Researcher: An arginine on a loop of our target, a bacterial RNA-binding S4 domain-containing protein, meets three residues of the starting nanobody at once.

The target is: MTRLDKFLWAARFYKTRSLAAAAVEAGRVAVNGERVKPAKVVRIGDRLQVRRPPFEQVVTVRALSDRRGPATEARTLYEETEESTARREALAAELKASPPPVFGGRPTKKTRRDYEKWLHSQDEE

The nanobody starts as: QVQLQESGGGLVQAGGSLKLSCTASGLTFSLYLVGWFRQIARKKREFVASISPDGSTTNYLDSVKGRFIISRDDAKNTLYLQMNSLKPEDTAVYYCAAAFTFDDTLEPSFVDYWGQGTQVTVSS

Numbering runs sequentially along each chain, without an antibody scheme. How do they meet?

Modeller: Every structure and binding verdict here comes from computation, not measurement. That arginine, target R28, hydrogen-bonds to the backbones of binder F100 and F110 and forms a salt bridge with binder D112. All three lie in CDR3, which supplies most of the interface.

Researcher: Is binding better after swapping the binder's F to D at position 102, D to S at 103 and F to L at 110?

Modeller: No, it's predicted to be far worse. Originally F102 lies across target G27 to A30, Q49 and R51, D103 pairs with target R35, and F110 touches target A26. The mutant has no reliable placement, and the three effects can't be separated.

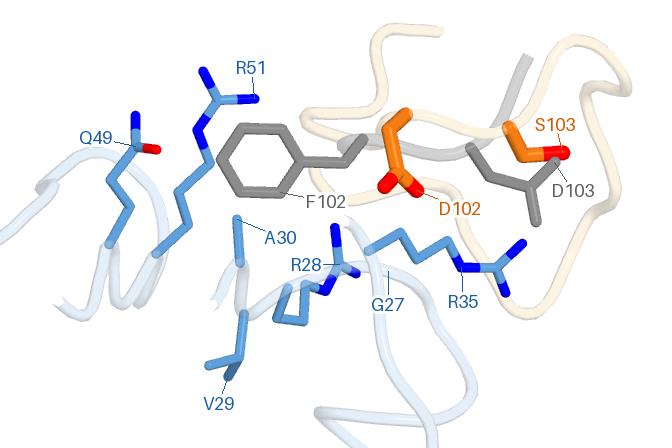
F to D at 102 and D to S at 103, overlaid on the earlier pose near target R28, R35 and R51, with old side chains gray, new ones orange and target residues blue. In every panel, a dashed line is a polar contact in that particular model; the text follows the consensus of the predictions, so the two can differ.

Researcher: Rank G to L at position 26 against the start: which binds more strongly?

Modeller: The mutant is predicted stronger. This CDR1 glycine only grazes the target, whereas leucine, in a shifted pose, rests against target E94 and L95, probably burying nonpolar surface on their helix. This becomes the working design.

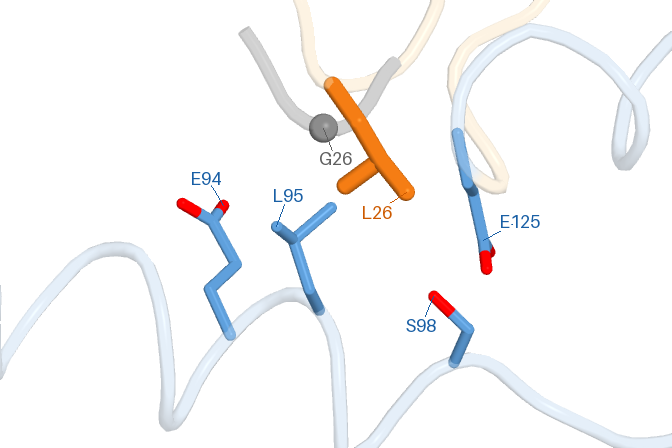
G to L at 26, beside target E94, L95 and S98.

Researcher: Would you expect weaker binding with Y to W at position 32, T to G at 101 and F to L at 102?

Modeller: Yes, far weaker binding is expected. Binder Y32 skims target P54, T101 hydrogen-bonds to the backbone of target A26 and G27, and F102 covers its broad patch. No dependable pose remains, perhaps because the CDR3 swaps loosen the loop and remove a ring.

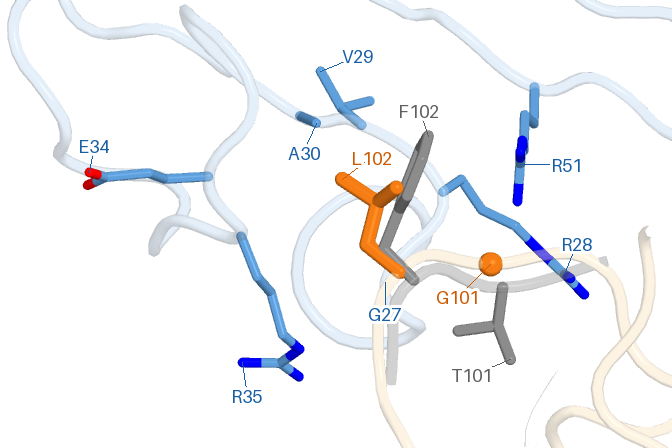
F to L at 102 and T to G at 101, overlaid on the earlier pose near target G27, R28 and R51.

Researcher: Does binding improve with L to W at position 26, A to R at 99 and F to N at 102?

Modeller: No, the prediction is much worse, and the new contacts are uncertain. Binder A99 has no steady partner, but L26 and F102 both sit against the target, so several causes are possible.

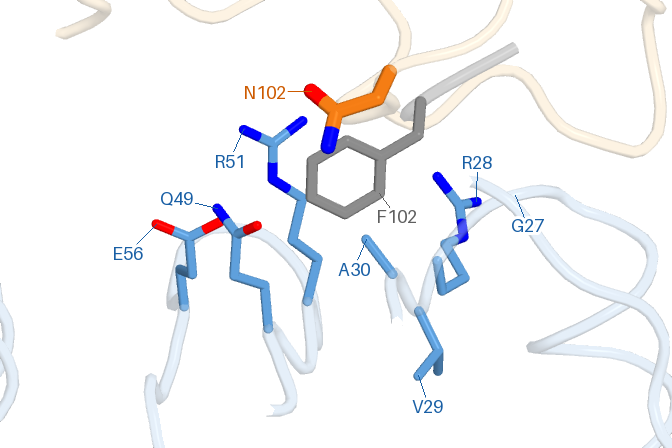
F to N at 102, overlaid on the earlier pose near target A30, Q49 and R51.

Researcher: Which binds more strongly, the working design or a mutant with Y to K at position 32, F to Y at 100 and Y to F at 113?

Modeller: The working design, by a wide predicted margin. Binder F100 nestles among target R51, P53, P54 and E56, while both original tyrosines only brush the target. An added hydroxyl might fit poorly at 100, but the mutant can't be placed confidently and no swap is isolated.

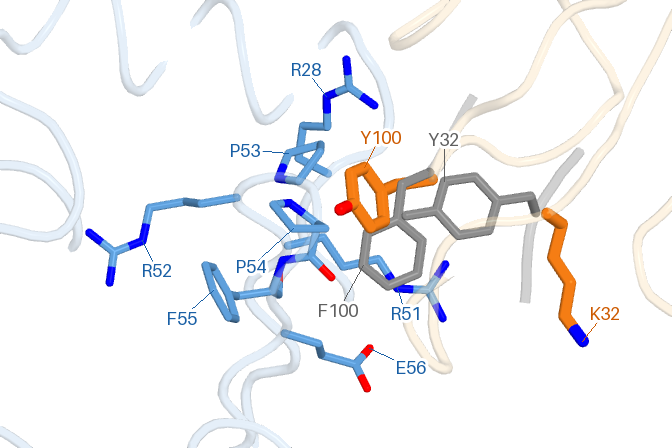
F to Y at 100 and Y to K at 32, overlaid on the earlier pose near target R51, P53 and P54.

Researcher: Should F to V at position 102, alone, weaken binding?

Modeller: Yes, a large loss is predicted, with no settled pose. Binder F102 makes a backbone hydrogen bond with target G27 and reaches target Q49 and R51. Valine is hydrophobic too, so the patch seems to need the ring's breadth.

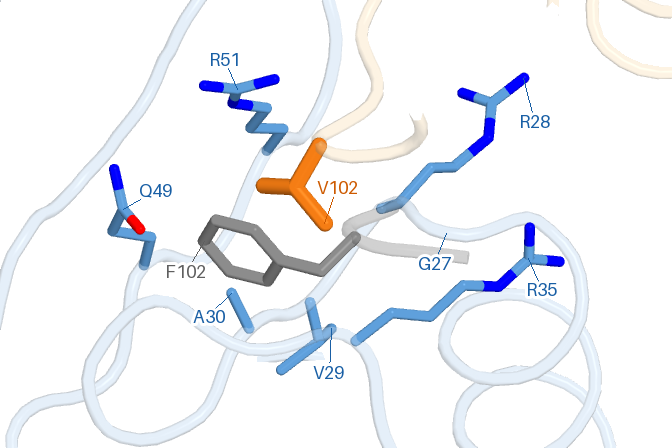
F to V at 102, beside target G27, Q49 and R51.

Researcher: Is binding better after T to I at position 101?

Modeller: Not better; it's predicted about unchanged. Threonine's hydrogen bonds to the target backbone give way to isoleucine packing against target G27 and R28. The pose shifts, and binder F110 loses its bond to R28. Packing may offset the lost bonds. Threonine stays.

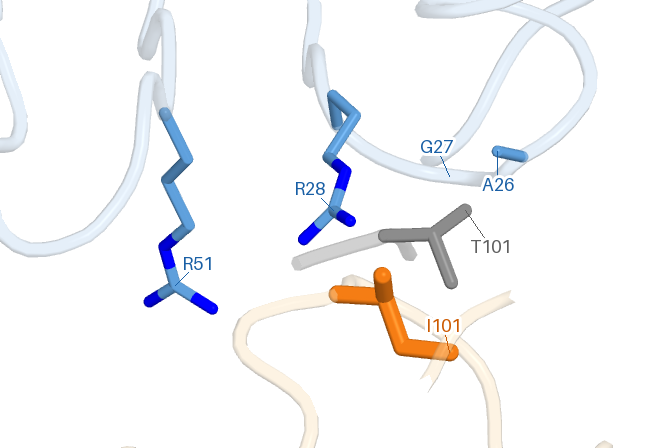
T to I at 101, beside target A26, G27 and R28.

Researcher: How does F to W at position 100 rank against the working design?

Modeller: The working design is predicted to bind far more strongly. Phenylalanine fits against target P53 and P54, and aromatic faces generally suit proline rings. Tryptophan yields no convincing pose, suggesting it is too bulky here.

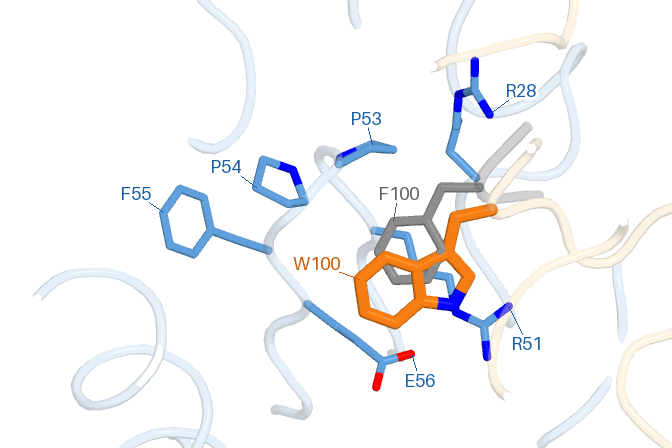
F to W at 100, beside target R51, P53, P54 and E56.

Researcher: Would you anticipate weaker binding from Y to S at position 32, F to Y at 102 and D to N at 112?

Modeller: Yes, much weaker in the prediction, with no trustworthy pose. Asparagine removes the charge that pairs with target R28, and tyrosine adds a hydroxyl to the closely packed ring at 102. Either could matter, as could the swap at 32.

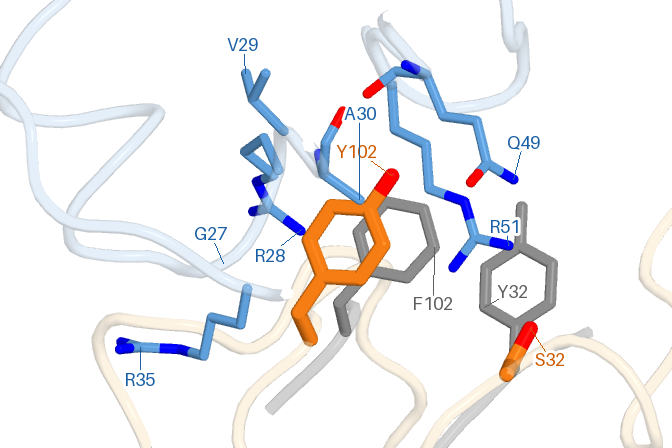
F to Y at 102 and Y to S at 32, overlaid on the earlier pose near target A30, Q49 and R51.

Researcher: Is binding better after L to W at position 31, or not?

Modeller: It's computed to be far worse. This CDR1 leucine hardly reaches target R51, and the mutant's placement is uncertain, so the contacts don't explain the drop.

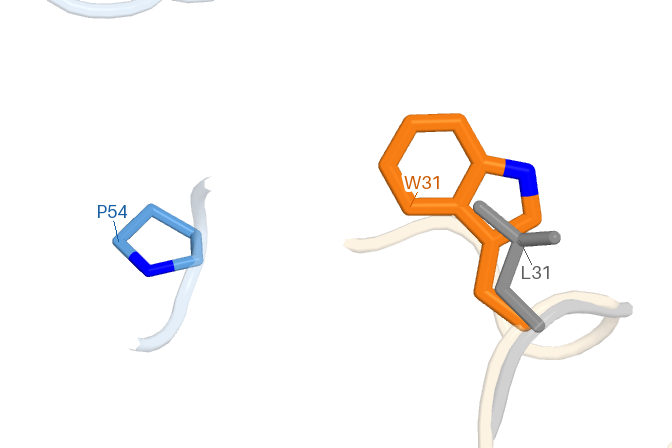
L to W at 31, overlaid on the earlier pose near target P54.

Researcher: Rank F to R at position 110 against the working design.

Modeller: The mutant appears stronger in the prediction. Arginine keeps the contact with target A26 and, as the pose shifts, trades the backbone bond to target R28 for a hydrogen bond to target E25's backbone. Its long, polar side chain may suit that edge. The working design now carries L26 and R110.

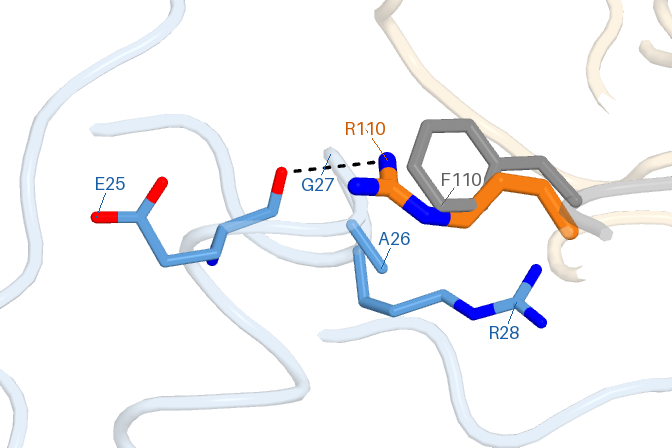
F to R at 110, beside target E25, A26 and R28.

Researcher: Would D to G at position 103 bind less well?

Modeller: Yes, weaker binding is anticipated. Aspartate's salt bridge with target R35 disappears, the likely cost, and glycine only skims target G27 and R35. Contact with target E94 also passes from binder L27 to L26. The mutant is set aside.

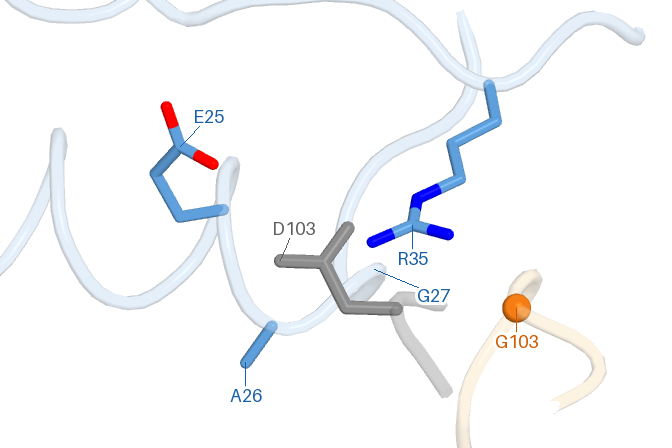
D to G at 103, beside target G27 and R35.

Researcher: Is binding better with D to G at position 103, P to E at 108 and R to L at 110 together?

Modeller: Better, yes, as predicted, and all three join the working design. The bridge to target R35 goes again, with the same handover at target E94. Leucine keeps touching target A26 but loses the bond to E25, and neither residue at 108 has a steady contact. These contacts don't explain the gain, though replacing proline might let the loop settle differently.

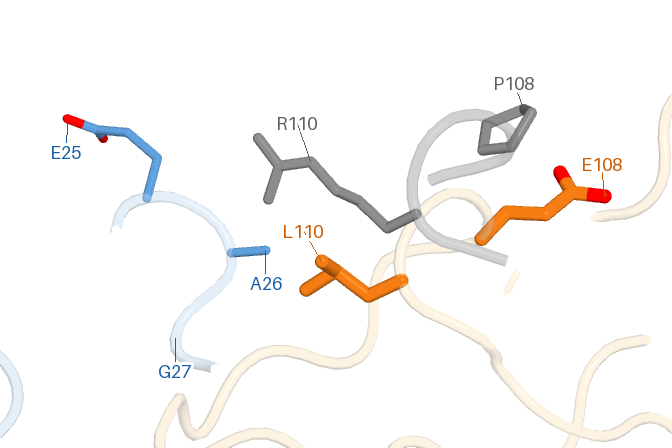
R to L at 110 and P to E at 108, with target E25, A26 and G27.

Researcher: Which is stronger, that design or one adding L to A at position 31, L to F at 110 and Y to F at 113?

Modeller: Neither; their predicted binding looks equivalent. Alanine grazes target R51 as leucine does, F110 regains the backbone bond to target R28, and F113 settles against target P54. The extra contacts bring no evident benefit, so nothing is kept.

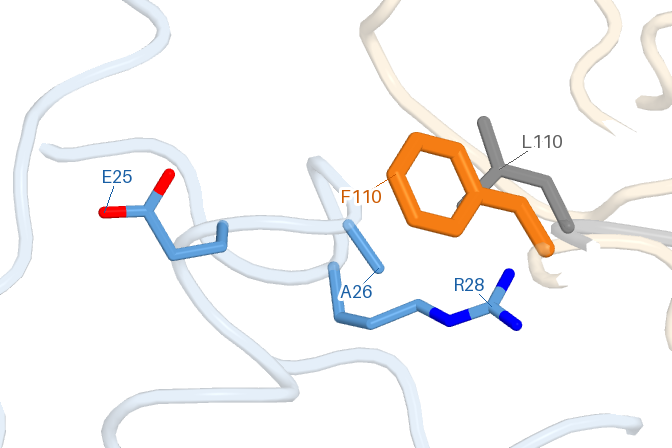
L to F at 110, beside target E25, A26 and R28.

Researcher: Would you expect D to G at position 112 to weaken binding?

Modeller: Yes, far weaker binding is expected. Aspartate pairs with target R28 and leans on target P53, while the mutant finds no reliable pose. Losing the charge probably matters, though glycine may also loosen the loop.

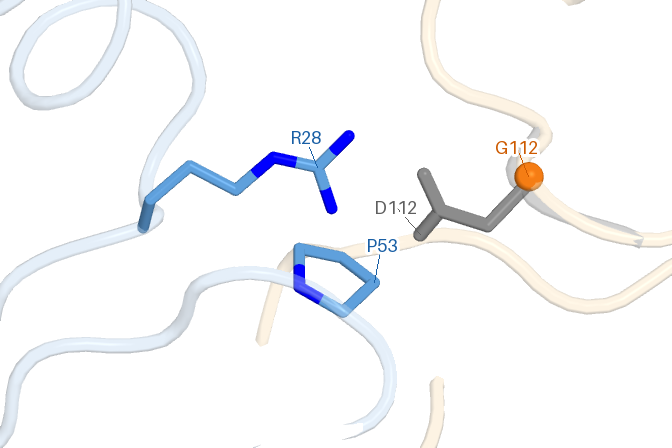
D to G at 112, overlaid on the earlier pose near target R28 and P53.

Researcher: Does L to F at position 27 improve binding?

Modeller: No, modelled binding is about the same. Leucine only brushes target P54, whereas phenylalanine lies against target A90, L91 and E94. But binder L26 loses target E94 and L95, so one helix contact apparently replaces another. Leucine stays.

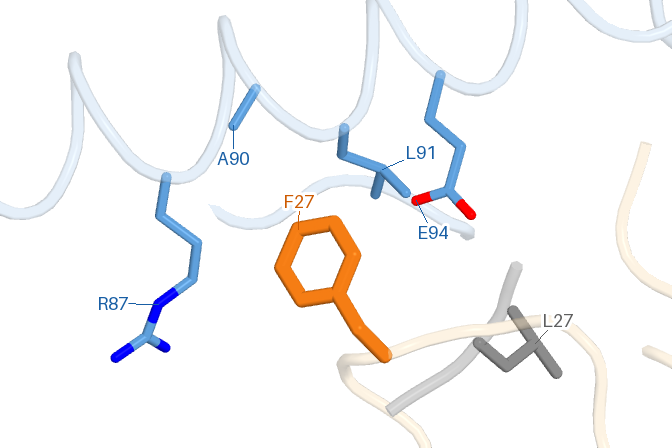
L to F at 27, with the old binder overlaid on the new pose near target A90, L91 and E94.

Researcher: Which design comes out best overall?

Modeller: The one with G to L at position 26, D to G at 103, P to E at 108 and F to L at 110. It has a confidently modelled interface and is predicted to bind far better than the start.

Its sequence is: QVQLQESGGGLVQAGGSLKLSCTASLLTFSLYLVGWFRQIARKKREFVASISPDGSTTNYLDSVKGRFIISRDDAKNTLYLQMNSLKPEDTAVYYCAAAFTFGDTLEESLVDYWGQGTQVTVSS

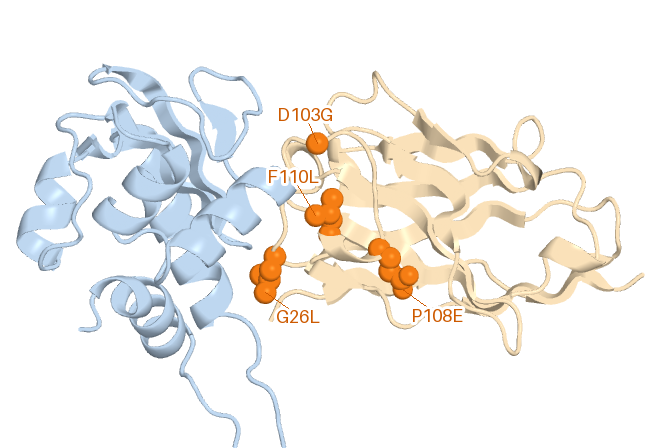
The final complex, with the target pale blue, the binder pale orange and side chains that differ from the start as orange spheres.

Researcher: So what does this target want from a binder?

Modeller: The predictions favor a CDR3 built around target R28: phenylalanine at 100 against the target's prolines, phenylalanine at 102 across the neighboring strands, and aspartate at 112 for the salt bridge. They also favor a hydrophobic CDR1 side chain, such as L26, on the target helix bearing E94 and L95.

Other binder positions allow more choice. Threonine or isoleucine serves at 101, and arginine or, with accompanying swaps, leucine at 110. Glycine at 103 costs predicted binding alone but is accommodated alongside E108 and L110. The predictions argue against shrinking F102, enlarging F100, stripping away D112's side chain or putting tryptophan at 31.